User: The target is mitochondrial Cx9C motif-containing protein 4 from Agaricomycotina, possibly just one domain of it, and the binder is a nanobody.

Target sequence: MSLILLYFSACALQSCLNKHTYTPEKCSTHMRDLYQCCAEFYESTGDKGESTACPMPNVTRRWLKSHPPDAVK

Starting nanobody: QVQLVESGGGLVQPGGRLRLSCAASGFPSIFAVIQWYRQSPGTERELVAAITLLGGTTDYGDSVKGRFTISRDNAKTTVYLEMNSLKPEDTATYYCSAVEMLTRYWGRGTQVTVSS

What does the site look like?

Model: It spans helices and loops. The target's helices supply hydrophobic residues such as Leu13, Leu17, Met31 and Trp63, along with polar Gln14 and Asn18, while a loop presents Thr21 and Tyr22. Numbering is sequential along each chain, with no antibody scheme. All structures and binding effects here are computed, not measured.

User: Each variant is compared with the reference, the best design so far. In CDR1, Ile30 grazes the target's Thr52 and Ala53. What consequence does I30Y have?

Model: Predicted binding becomes weaker. The tyrosine only brushes the target's Thr52, so its ring seems to add bulk with little return.

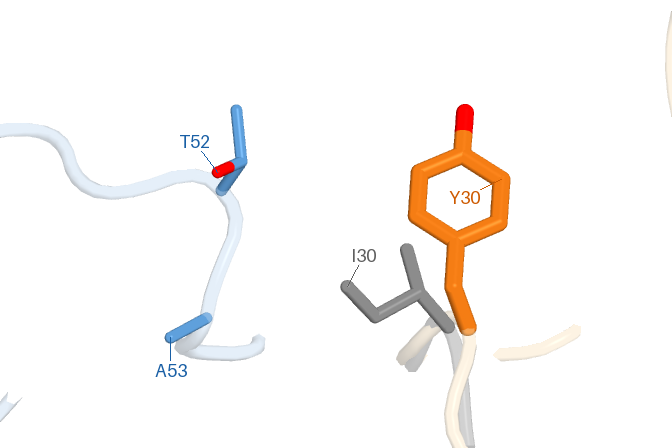
I30Y beside target Thr52 and Ala53, with the old side chain gray, the new one orange and target residues blue. These views use one predicted model apiece and draw its polar contacts as dashes; the description keeps to bonds found in a majority of the models.

User: Leu102 in CDR3 rests against the target's Ser28, Met31 and Trp63. Can L102V be regarded as beneficial?

Model: No, it is predicted to be highly detrimental, and no reliable binding arrangement emerges. Valine is shorter and probably cannot fill the space as leucine does.

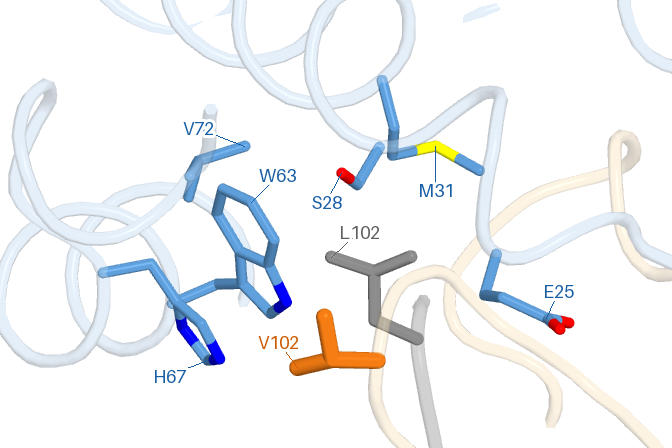
L102V with target Ser28, Met31 and Trp63.

User: Its neighbor Met101 contacts the target's Tyr35, Pro55, Val59 and Trp63, also making a backbone hydrogen bond with Trp63. Does M101L enhance binding?

Model: No, modelled binding is greatly diminished, and the nanobody's placement becomes uncertain. Branched leucine may be unable to follow methionine's slender, flexible path.

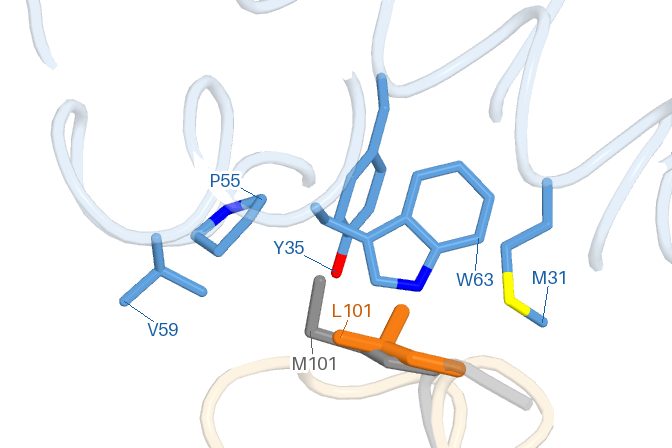
M101L with target Tyr35, Pro55, Val59 and Trp63.

User: Phe31 in CDR1 nestles among the target's Ala10, Leu13, Leu17, Leu34 and Ala53. If the reference acquires F31V, which way would binding move?

Model: Sharply downward, by prediction, with no dependable model of the complex. Valine would likely leave much of this hydrophobic pocket empty.

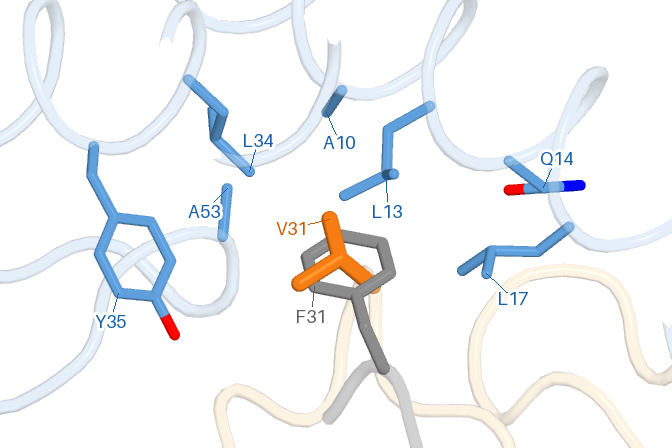
F31V with target Ala10, Leu13, Leu17, Leu34 and Ala53.

User: Gly55 in CDR2 has no lasting target contact. Does G55S reduce affinity?

Model: No, it raises predicted affinity, and this variant becomes the reference. Serine touches the target's Gln14 and hydrogen-bonds with both Gln14 and Asn18. A small polar side chain apparently suits these amides.

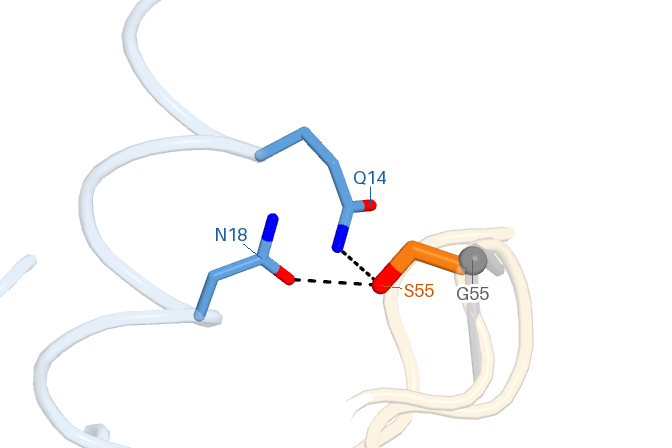
G55S with target Gln14 and Asn18.

User: Next door, Leu54 leans on the target's Gln14. What does L54F do?

Model: Predicted binding is about unchanged, so leucine stays. The ring reaches the target's Gln14, Leu17 and Asn18, but binder Phe31 loses target Ala10, Val33 loses target Leu17, and Val48 loses a backbone hydrogen bond to target Tyr22. Gains and losses may cancel.

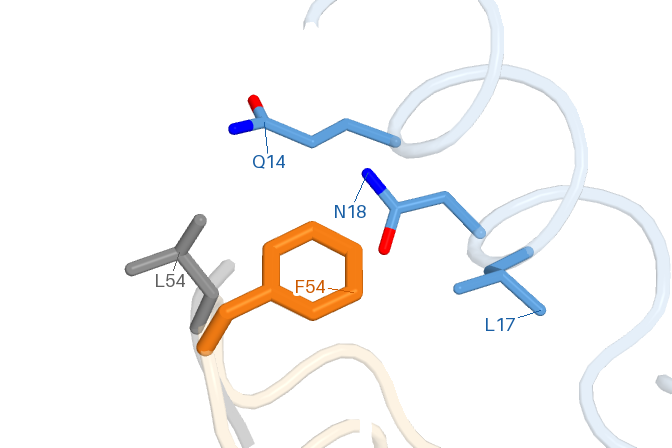
L54F with target Gln14, Leu17 and Asn18.

User: Asp59 in CDR2 lies against the target's Tyr22. Is D59V beneficial?

Model: No, it is expected to be detrimental. Valine keeps Tyr22, and both it and binder Thr52 gain target Thr21, but binder Val48 loses its bond to Tyr22. The extra packing perhaps comes at the cost of how this loop is seated.

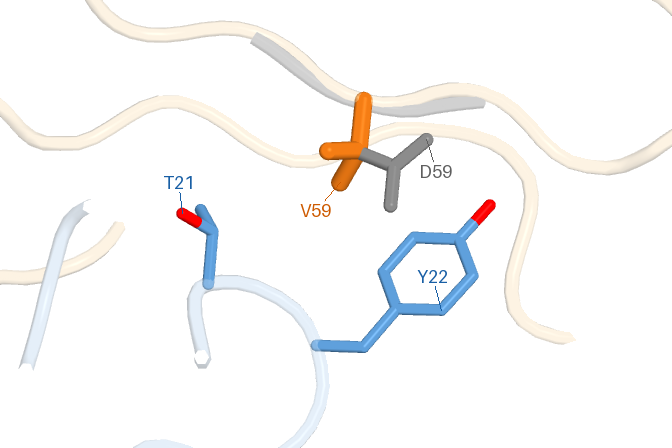
D59V with target Thr21 and Tyr22.

User: Back at Leu54, which touches the target's Gln14, is binding enhanced by L54W?

Model: No, computed binding is diminished. Tryptophan hardly meets Gln14, suggesting it is too large to settle where leucine and phenylalanine do.

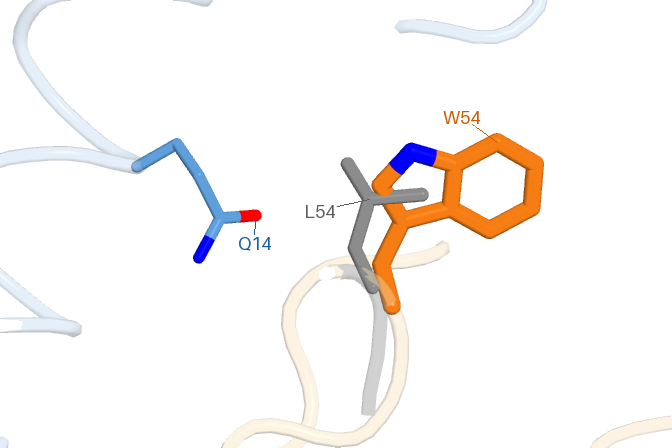
L54W with target Gln14.

User: The reference's Ser55 hydrogen-bonds with the target's Gln14 and Asn18. Where would S55P take binding?

Model: Far downward, according to the prediction. Proline merely rests on Asn18, and both hydrogen bonds vanish. Glycine lacked them too, so proline's rigid backbone may also strain CDR2.

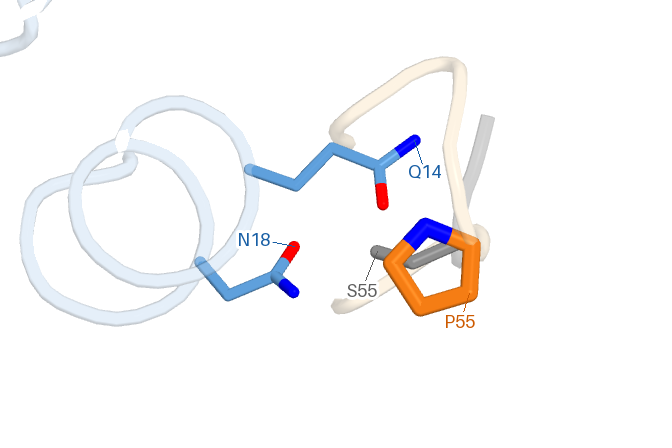
S55P with target Gln14 and Asn18.

User: Does L54V, shortening the leucine that lies on the target's Gln14, reduce affinity?

Model: Yes, it reduces predicted affinity. Valine only skims Gln14, and although binder Ser29 gains a hydrogen bond to target Tyr35, Val48 loses its own to target Tyr22. Position 54 seems to need enough reach without excessive bulk.

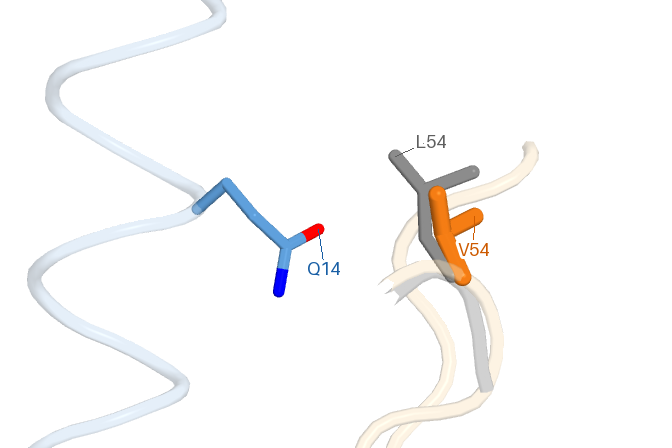
L54V with target Gln14.

User: Ala50 in CDR2 sits against the target's Thr21 and Tyr22. What follows from A50Y?

Model: Predicted binding becomes much weaker, and no trustworthy docked structure results. There is probably no room for a ring where the target's loop comes so close.

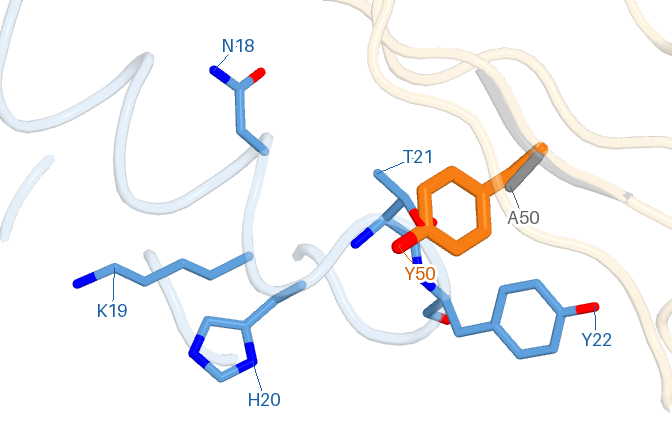
A50Y laid onto the earlier design's pose, with target Asn18 through Tyr22.

User: Glu100 in CDR3 makes no consistent contact with the target. Can E100D be considered beneficial?

Model: Yes, it is predicted to be beneficial, and the reference now carries G55S/E100D. Aspartate has no consistent contact either, so contacts do not explain the gain. The shorter acid might help shape CDR3, but that is conjecture.

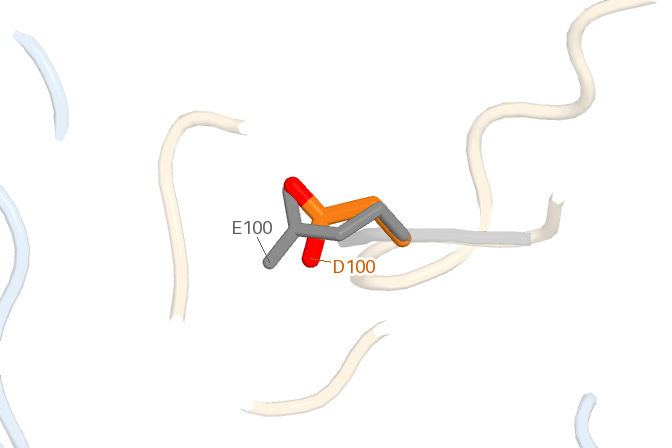
E100D, with no target residue near enough to be drawn.

User: Ile30 lightly touches the target's Thr52 and Ala53. Is binding enhanced by I30R?

Model: No, it is essentially unaltered in the model, so isoleucine remains. Arginine lies against target Thr52, while binder Leu54 loses target Gln14. This peripheral position may accommodate a flexible chain more readily than tyrosine's rigid ring.

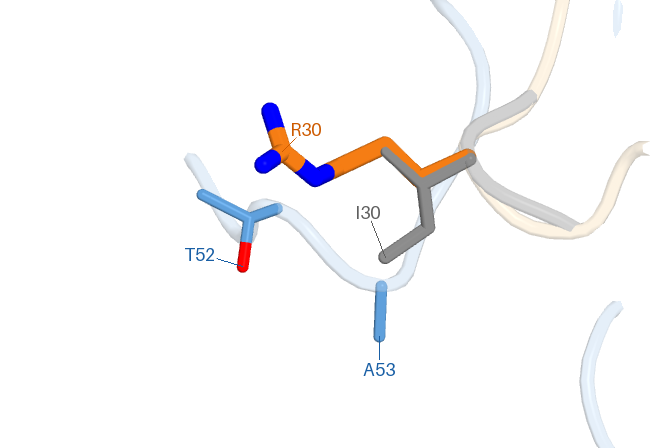
I30R with target Thr52 and Ala53.

User: The binder's Gln35 hydrogen-bonds to the backbone of target Thr21 and Tyr22. With Q35L, which direction would binding go?

Model: Downward, the prediction suggests. Leucine touches Tyr22 but cannot make those bonds, which likely hold the loop in place. Binder Val33 also loses target Leu17, and Val48 its bond to Tyr22.

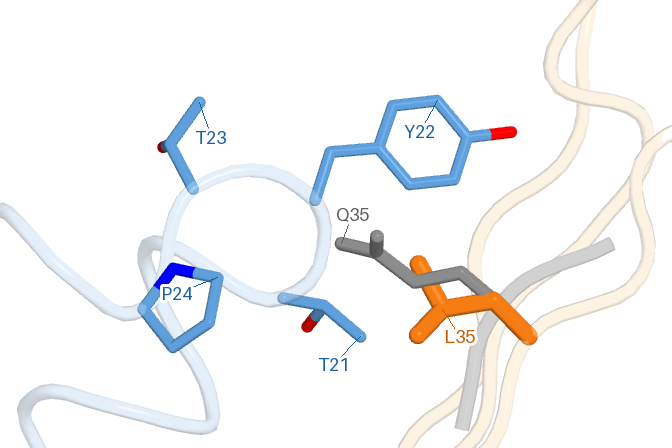
Q35L with target Thr21 through Pro24.

User: The binder's Thr52, in CDR2, contacts target Leu17 and hydrogen-bonds to Asn18. Does T52L lower affinity?

Model: Yes, computed affinity falls. Leucine touches both residues without the hydrogen bond, while binder Val33 loses target Leu17 and Ser55 no longer lies snugly against target Gln14. Threonine's hydroxyl and compact size probably both matter.

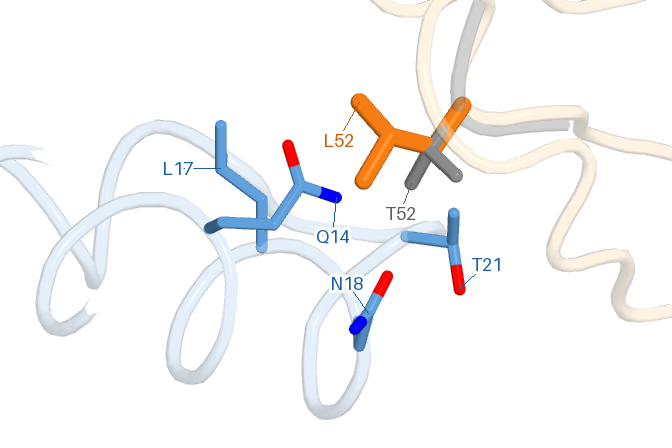
T52L with target Gln14, Leu17, Asn18 and Thr21.

User: In the reference, Leu102 meets the target's Glu25, Ser28, Met31 and Trp63. What is the consequence of L102Y?

Model: Modelled binding becomes far weaker. Tyrosine loses Glu25 but keeps the others, reaches target His67 and Val72, and hydrogen-bonds to Ser28's backbone. Those added contacts do not explain the drop. Since valine also fares badly, the spot seems to favor leucine's size and shape.

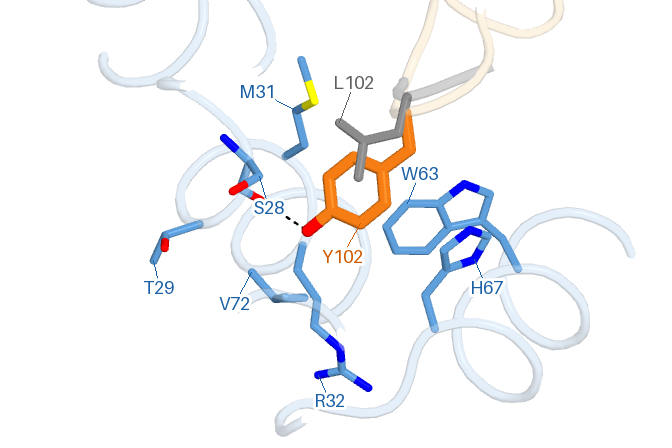
L102Y with target Ser28, Met31, Trp63, His67 and Val72.

User: Ser55 bonds with the target's Gln14 and Asn18. Is S55T beneficial?

Model: No, it is predicted to be inconsequential, and serine stays. Threonine's hydroxyl can play the same role, and both hydrogen bonds persist, so the added methyl appears to matter little.

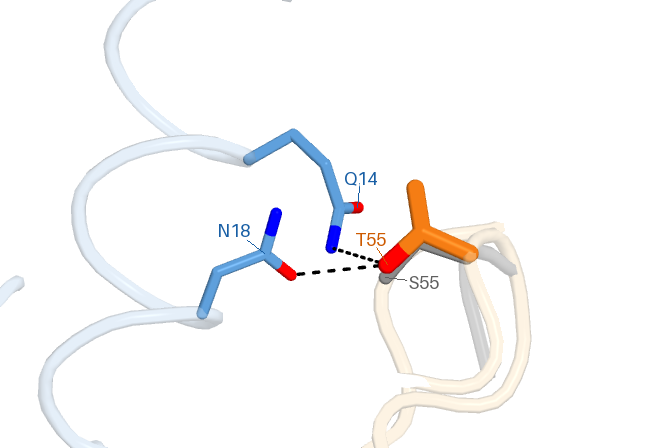
S55T with target Gln14 and Asn18.

User: Does S55N, replacing that same serine beside the target's Gln14 and Asn18, enhance binding?

Model: No, expected binding is about the same, and the reference stands. Asparagine hydrogen-bonds to both residues too, suggesting that the bonding matters more than which small polar group provides it.

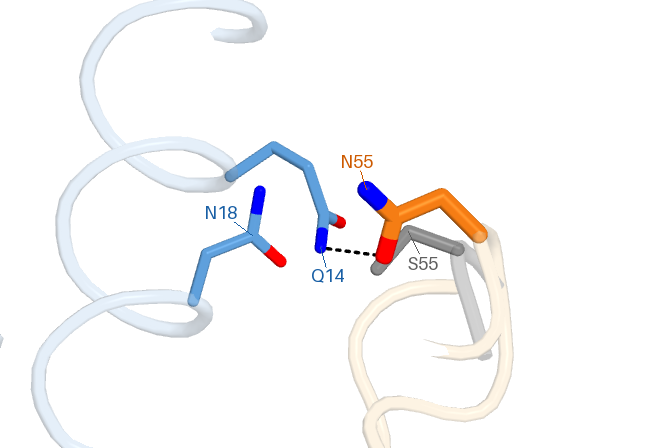
S55N with target Gln14 and Asn18.

User: Which design is best overall?

Model: The one carrying G55S/E100D. It is predicted to bind far better than the starting nanobody, with a confidently modelled interface.

Final sequence: QVQLVESGGGLVQPGGRLRLSCAASGFPSIFAVIQWYRQSPGTERELVAAITLLSGTTDYGDSVKGRFTISRDNAKTTVYLEMNSLKPEDTATYYCSAVDMLTRYWGRGTQVTVSS

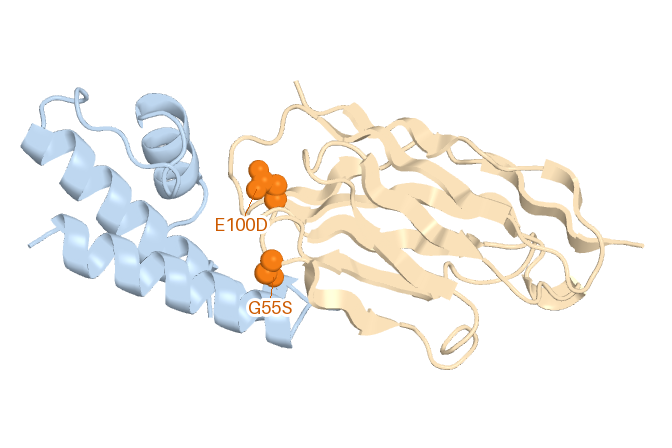
The final complex, with the target pale blue, the binder pale orange and side chains that differ from the start as orange spheres.

User: What does this target want from a binder?

Model: The predictions favor well-fitted hydrophobic anchors. Binder Phe31 fills the pocket around target Leu13, Leu17 and Leu34, while Met101 and Leu102 engage target Met31 and Trp63. Every replacement tried at these positions carries a large predicted cost.

At the target's Gln14 and Asn18, they favor compact hydrogen-bonding residues: threonine at binder position 52, and serine, threonine or asparagine at 55, with leucine or phenylalanine alongside at 54. The target's Thr21 and Tyr22 loop is best met by binder Gln35, a small Ala50 and Asp59. Aspartate is preferred to glutamate at 100, for reasons that remain unclear.

They argue against shrinking or reshaping the anchors, placing tyrosine at 30 or 50, using tryptophan or valine at 54 or proline at 55, and making 35, 52 or 59 hydrophobic. Extra contacts alone do not ensure better predicted binding.